Target, a DjlA N-terminal domain-containing co-chaperone protein from Cytophagales: MNTRSENSILIKLYYLTASADGRISENEKIFFKAMCEHEEISEDEVESTLPLLMSREEDEVMNECIKDLKTRSKKFQIEAVAWMATIANSDGFMAQEEWQLIYRLYNKEFSLDLSELLLIQKKHMKYCLKFKSMHAA

Starting antibody Fv: VH: EVKLLESGGGLVQPGGSLKLSCAASGFTFSYFYMNWVRQAPGKGLEWIGEILPVANATNYTPSLKDKFIISRDNAKNTLYLQMIKVRSEDTALYYCVREGLNPFDFDSWGQGTLVTVSA VL: QAVVTQESALTTSPGETVTLTCRSSTGAVDEDHFANWVQEKPDHLFTGLIGGTTYRLPGVPARFSGSLIGDKAALTITGAQTEDEAIYFCALSYDLLWVFGGGTKLTVL

Modelled complex:
């Protein structure tokens, strides 16, 4: 169970990751919804956070996320970056801009274990695929 | 159209080394996980390992990790397999394989390059 | 290391439904194994069919379907055709590793 502050970090990271190449795809939106269900992030939390990000400078949002993540456990940090990678994989590949953001966080900022991150990402993928198949009608 | 073309196979003596190449075209190579898979004569498939789009991140079948080095050059759209101190059991067709990330599938295969290790 | 086991050979007839299975030595196959199915035709022509247990790759005929049946992954060909005569490999993911099965030779008479 995440705190509301932790959920806010995850919503910001989704926005930064999904908009890295200038637009958010439908698959990224579907994976975001699936991951919100998995993390128990309410629609109210999304609606109170996500629309406000569109008017802010991306560097400001990113620096805020890094500052907030530094106060969290290593476990949450790894899960937050795996969250980004899972959503980024939604089109079956990952753009260079998305890899650069993920690399910055796991390697440069937080020195996270890549194997552990990838295992979490892979487990998250099954929830996203199940969610997509249940809601594709 | 996705195309994967392996090369560099041939005859090698036991204890020798060999570097295989795979030329990729028809897709953005730097976006995809890439894999090497081999098939010994009359045998099934053996996964050797994978390399992530970032050039220094690899995963190997544990028993094979001291025998092979997977690398990639994203600027040249090329995947590599360095074979170290080959043995007769390394005789096989070696395949270059692209891995999709939704849902992690082996979606495109080359035709293979034959490595023969003669005693 | 885990061992992935498939039937060595199966025979069917055109129009029949046939199911190939894929068993793990570690226990029940589930969605975390991301079962893959790959077809090999002569000479060593490999085509991906199914990933993530059930997801048909683009261009793969609808007669091919993937599922979990009991403790195994399964590939079902509904209405087999003569061109489906091939060797079929499954692969299971164990954490970050992949292990292939021995392959099933399907004969269509």

The site comprised a target loop around Phe93 and helices bearing hydrophobic Trp99, Leu118, Met125 and Leu129, plus charged Lys122 and Lys126. Antibody residues carry H: (heavy) or L: (light) and are numbered sequentially along each chain; unprefixed residues are the target's. All structures and binding changes were computed, not measured.

## Variant 1: H:Asn59 and L:Phe34

Changing H:asparagine 59 to phenylalanine and L:phenylalanine 34 to tryptophan gave better predicted binding than the start. H:Phe59 reached Leu118, whereas asparagine had lacked a steady partner. L:Trp34 kept Lys122 and Met125 and added Lys126 and Leu129. Elsewhere, H:Ala55 gained Tyr103, while Leu129 lost its contact with H:Pro103 and its hydrogen bond to L:Tyr55. Broader aromatic coverage probably helped, and both substitutions entered the working design.

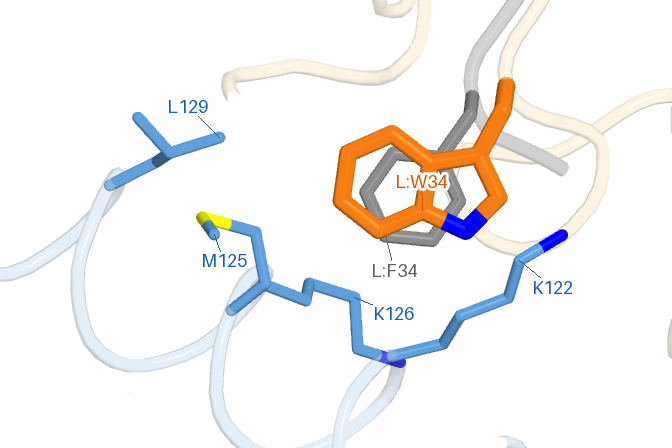
L:phenylalanine 34 (gray) to tryptophan (orange), with the target's Lys122, Met125, Lys126 and Leu129 (blue). These views use one predicted model apiece and draw its polar contacts as dashes; the text follows the consensus of the predictions, so the two can differ.

## Variant 2: L:Trp34

In silico, L:tryptophan 34 to leucine lowered affinity sharply. Leucine retained only Lys126, and H:Ala55 lost Tyr103. The smaller side chain apparently could not span the helix face as the ring had.

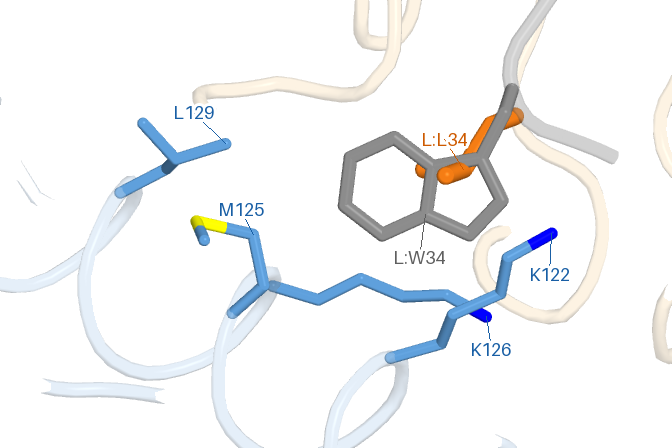
L:tryptophan 34 to leucine, beside Lys122, Met125, Lys126 and Leu129.

## Variant 3: H:Phe32

With H:phenylalanine 32 to valine, the modelled interaction was greatly weakened. The original ring had rested against Phe93, which valine may be too short to reach. No reliable pose emerged to confirm this.

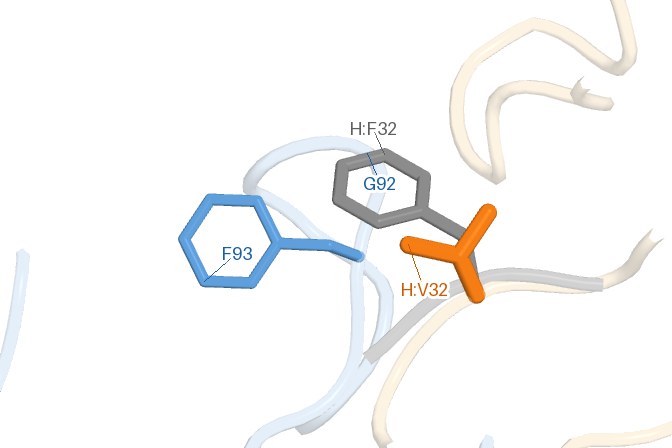
H:phenylalanine 32 to valine, overlaid on the earlier pose near Gly92 and Phe93.

## Variant 4: H:Phe32 and H:Tyr33

Changing H:phenylalanine 32 to isoleucine and H:tyrosine 33 to arginine greatly decreased predicted affinity. The rings had met Phe93 and Trp99, respectively. Lost aromatic packing was a plausible cause, but the variant could not be placed confidently.

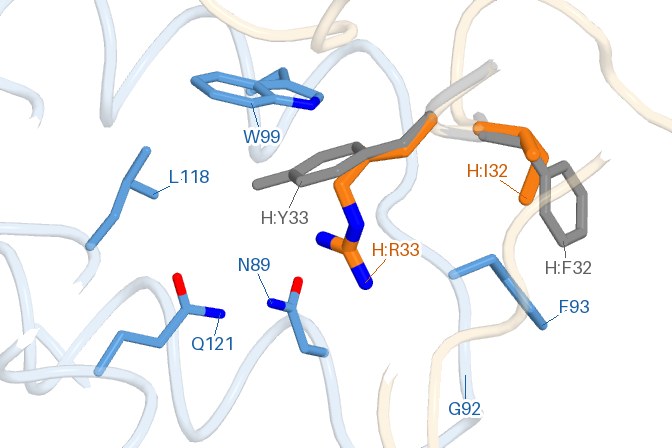
H:phenylalanine 32 to isoleucine and H:tyrosine 33 to arginine, overlaid on the earlier pose near Phe93 and Trp99.

## Variant 5: H:Val54 and H:Asn102

The variant combining H:valine 54 to glycine and H:asparagine 102 to glycine was predicted to bind far worse than the working design. Valine had touched Trp99; asparagine had touched Met125 and hydrogen-bonded to the Ser90 backbone. The new pose was uncertain, but glycines remove both side chains and may have loosened the loops.

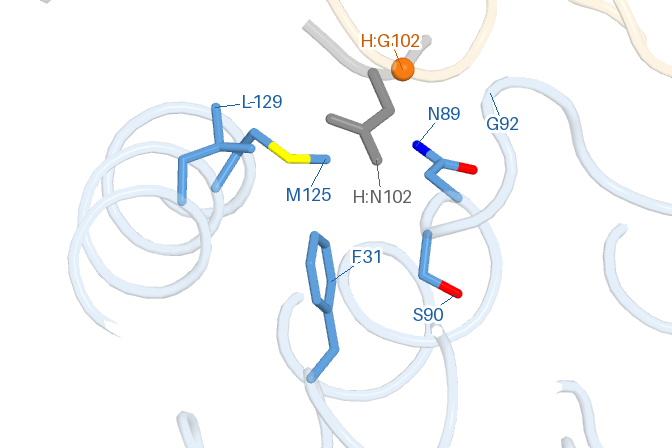
H:asparagine 102 to glycine, overlaid on the earlier pose near Ser90 and Met125.

## Variant 6: H:Phe32 and L:Tyr55

In silico, H:phenylalanine 32 to glutamine with L:tyrosine 55 to leucine lowered affinity steeply. The rings that had met Phe93 and Leu129 were gone, and no dependable pose remained. Every replacement of H:Phe32 had accompanied a large loss, suggesting that its ring mattered.

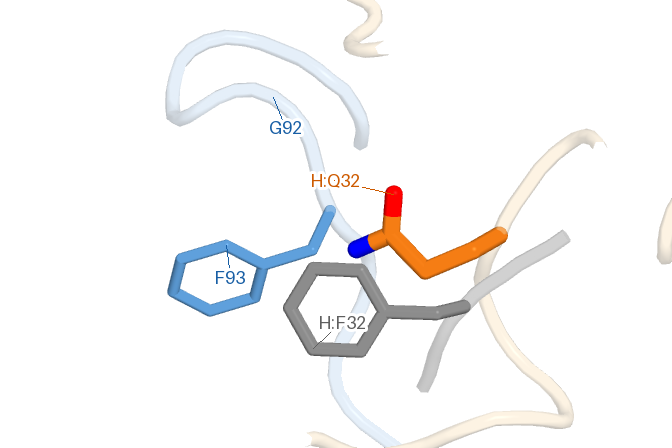
H:phenylalanine 32 to glutamine, beside Gly92 and Phe93.

## Variant 7: H:Tyr31 and L:Asp32

With H:tyrosine 31 to asparagine and L:aspartate 32 to isoleucine, the computed interaction was much weaker. Tyrosine had lain along Phe93 through Gln96, and aspartate had formed a salt bridge with Lys126, which isoleucine cannot do. The new contacts could not be established.

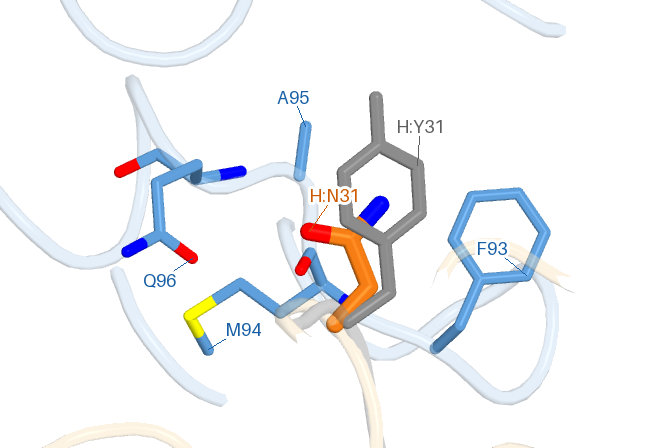
H:tyrosine 31 to asparagine, overlaid on the earlier pose along Phe93 through Gln96.

## Variant 8: H:Phe59

Changing H:phenylalanine 59 to leucine decreased predicted affinity severely. Phenylalanine had covered Leu118, and the leucine variant gave no trustworthy pose. Hydrophobicity alone seemed insufficient without the ring's reach or flat shape.

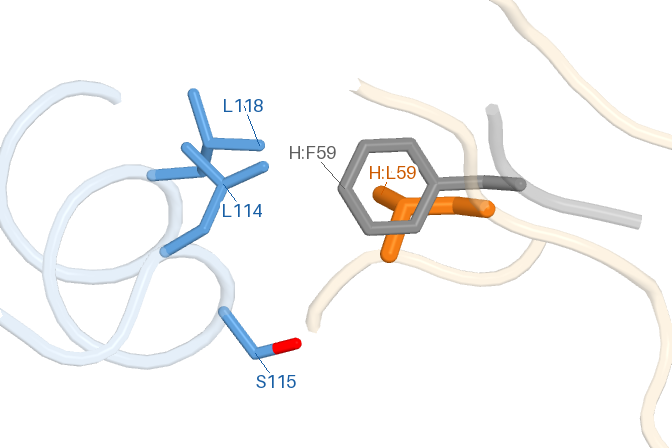
H:phenylalanine 59 to leucine, beside Leu114, Ser115 and Leu118.

## Variant 9: H:Ser30 and H:Leu101

Pairing H:serine 30 to arginine with H:leucine 101 to asparagine made predicted binding worse. Arginine hydrogen-bonded to Gln96, which serine had only grazed. H:Asn101 kept the backbone bond to Gly92 and added a hydrogen bond to Asn89, but lost leucine's packing against Gly92 and Phe93. The polar gains apparently did not repay that loss.

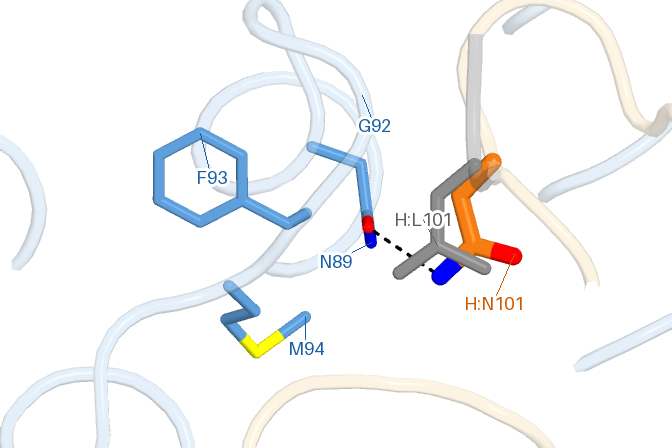
H:leucine 101 to asparagine, beside Asn89, Gly92 and Phe93.

## Variant 10: H:Ala55 and L:Asp95

In silico, H:alanine 55 to serine with L:aspartate 95 to arginine lowered affinity greatly. The positions kept their respective contacts with Tyr103 and Leu119, but the hydrogen bond from the L:Asp95 backbone to Lys122 vanished. The pose shifted, and H:Leu101 lost its packing against Gly92 and Phe93. Placing a positive charge near Lys122 may have contributed.

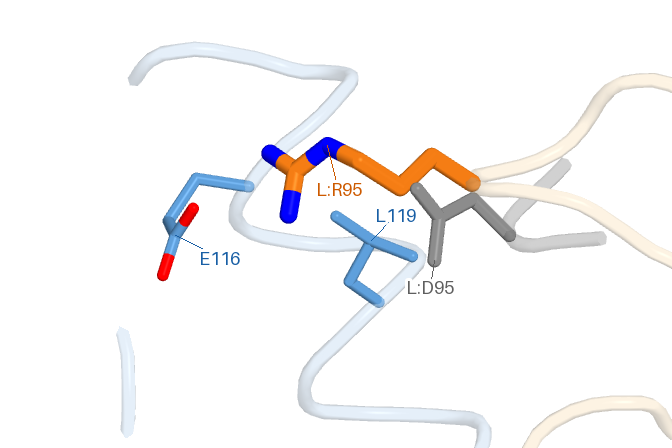
L:aspartate 95 to arginine, beside Glu116 and Leu119.

## Variant 11: H:Gly100

With H:glycine 100 to valine, the modelled interaction was strengthened. Valine settled against Gly92, which glycine had scarcely reached, perhaps filling a gap. Although H:Leu101 lost Phe93 and L:Tyr55 lost Leu129, the substitution joined the working design.

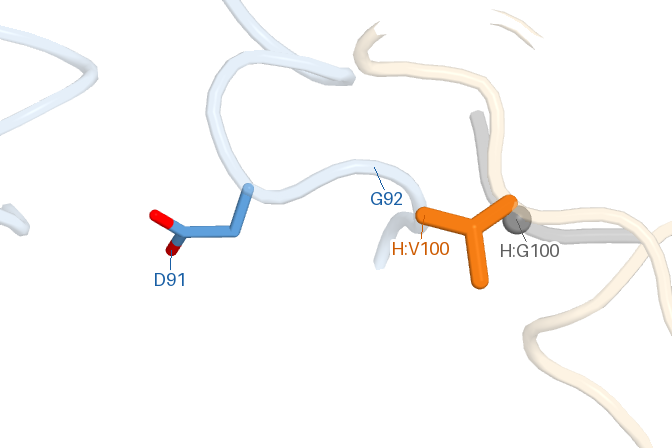
H:glycine 100 to valine, beside Asp91 and Gly92.

## Variant 12: H:Asn102 and H:Phe104

Changing H:asparagine 102 to leucine and H:phenylalanine 104 to tyrosine left predicted affinity essentially unchanged. Leucine traded the Ser90 hydrogen bond for packing against Phe31, Asp91, Met125 and Leu129, while tyrosine retained Lys122 and Met125. Gains and losses seemed to balance, and neither substitution was kept.

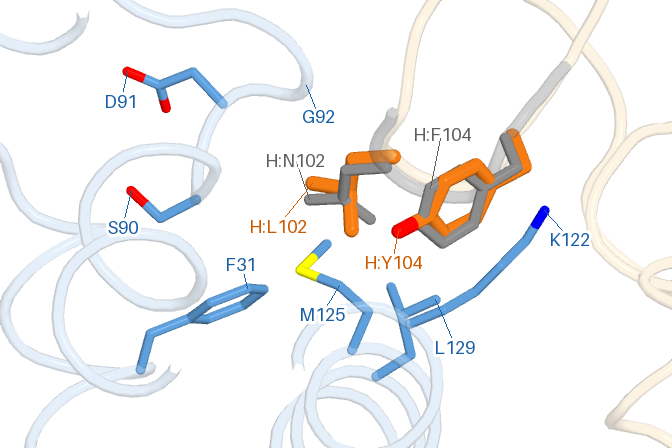
H:asparagine 102 to leucine and H:phenylalanine 104 to tyrosine, near Phe31, Ser90, Lys122 and Met125.

## Variant 13: H:Tyr31 and L:Trp34

The variant carrying H:tyrosine 31 to asparagine and L:tryptophan 34 to leucine was predicted to bind worse. Asparagine kept Phe93 through Ala95 and hydrogen-bonded to the Gln96 backbone. Leucine lost Met125 and Leu129. H:Asn102, H:Phe104 and L:Tyr55 picked up Leu129, apparently without fully compensating.

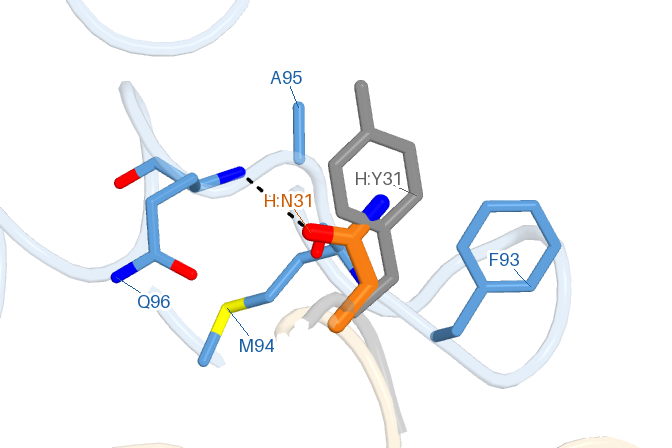
H:tyrosine 31 to asparagine, along Phe93 through Gln96.

## Variant 14: H:Tyr31

In silico, H:tyrosine 31 to asparagine alone left affinity about the same, and it was not kept. Asparagine held Phe93 and Met94, exchanging the remaining packing for a hydrogen bond to the Gln96 backbone; H:Ser30 also engaged Gln96. This tolerance implicated L:Leu34 in variant 13 and, less firmly because the working design had since changed, L:Ile32 in variant 7.

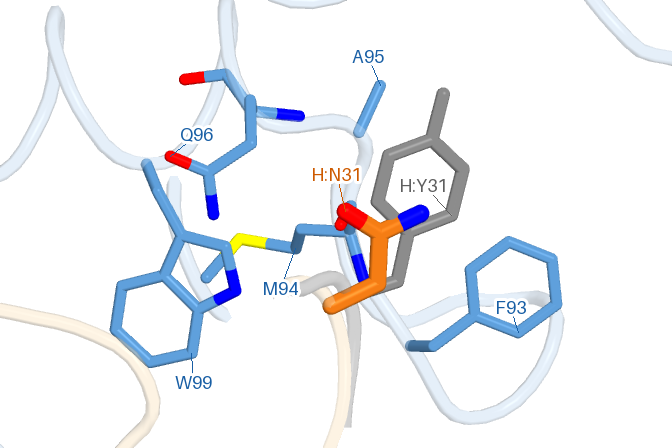
H:tyrosine 31 to asparagine, beside Phe93, Met94, Gln96 and Trp99.

## Variant 15: H:Ser30 and H:Tyr33

With H:serine 30 to aspartate and H:tyrosine 33 to histidine, the predicted interaction was strengthened. Serine had only brushed Gln96 and Trp99; aspartate lay against Gln96 and hydrogen-bonded to it through its own backbone. Histidine kept a ring against Trp99. H:Tyr31 lost its packing against Gln96, as did H:Leu101 against Gly92. The loop may have fitted better, though neither substitution could be credited alone. Both were kept.

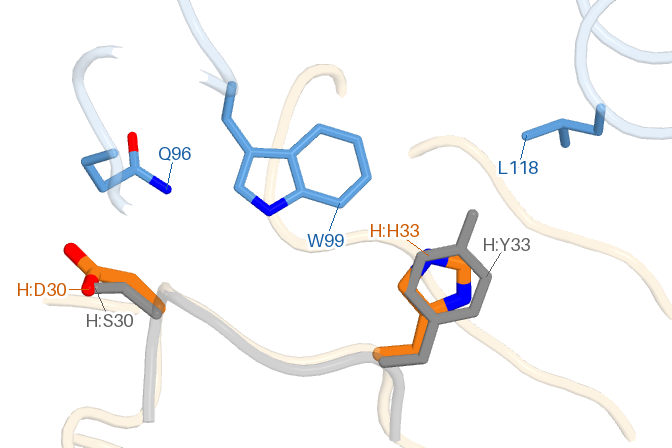
H:serine 30 to aspartate and H:tyrosine 33 to histidine, near Gln96, Trp99 and Leu118.

## The resulting design

Variant 15, which also carried the substitutions of variants 1 and 11, was the best overall, with far better predicted binding than the start and a confidently modelled interface.

Its sequence: VH: EVKLLESGGGLVQPGGSLKLSCAASGFTFDYFHMNWVRQAPGKGLEWIGEILPVANATFYTPSLKDKFIISRDNAKNTLYLQMIKVRSEDTALYYCVREVLNPFDFDSWGQGTLVTVSA VL: QAVVTQESALTTSPGETVTLTCRSSTGAVDEDHWANWVQEKPDHLFTGLIGGTTYRLPGVPARFSGSLIGDKAALTITGAQTEDEAIYFCALSYDLLWVFGGGTKLTVL

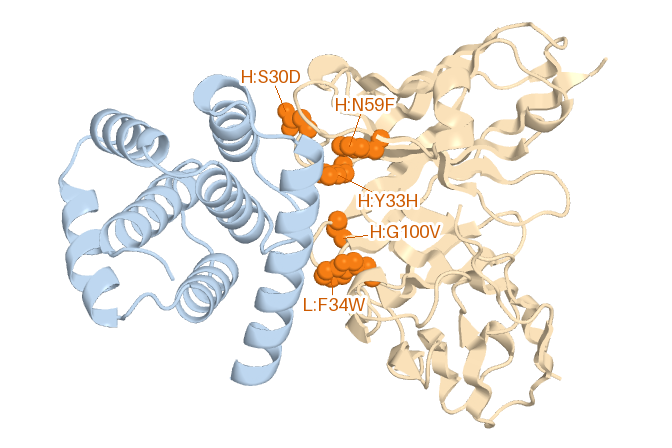
The final complex, with the target pale blue, the antibody pale orange and the substituted side chains as orange spheres.

For this target, the predictions favored aromatic rings on hydrophobic surfaces: H:Phe32 on Phe93, H:Phe59 on Leu114 and Leu118, and L:Trp34 along the helix from Lys122 to Leu129. They also favored aliphatic H:Val100 at Gly92. Paired substitutions gave less direct support to aliphatic H:Leu101, acidic L:Asp32 and L:Asp95 near the lysines, and H:Asp30 with H:His33 beside Gln96 and Trp99.

H:Tyr31 tolerated asparagine, and H:Asn102 and H:Phe104 jointly tolerated leucine and tyrosine. The predictions argued against replacing the key rings with aliphatic side chains and, more tentatively, against stripping contact residues to glycine, trading packing at the Phe93 loop for polar bonds, or bringing positive charge near Lys122.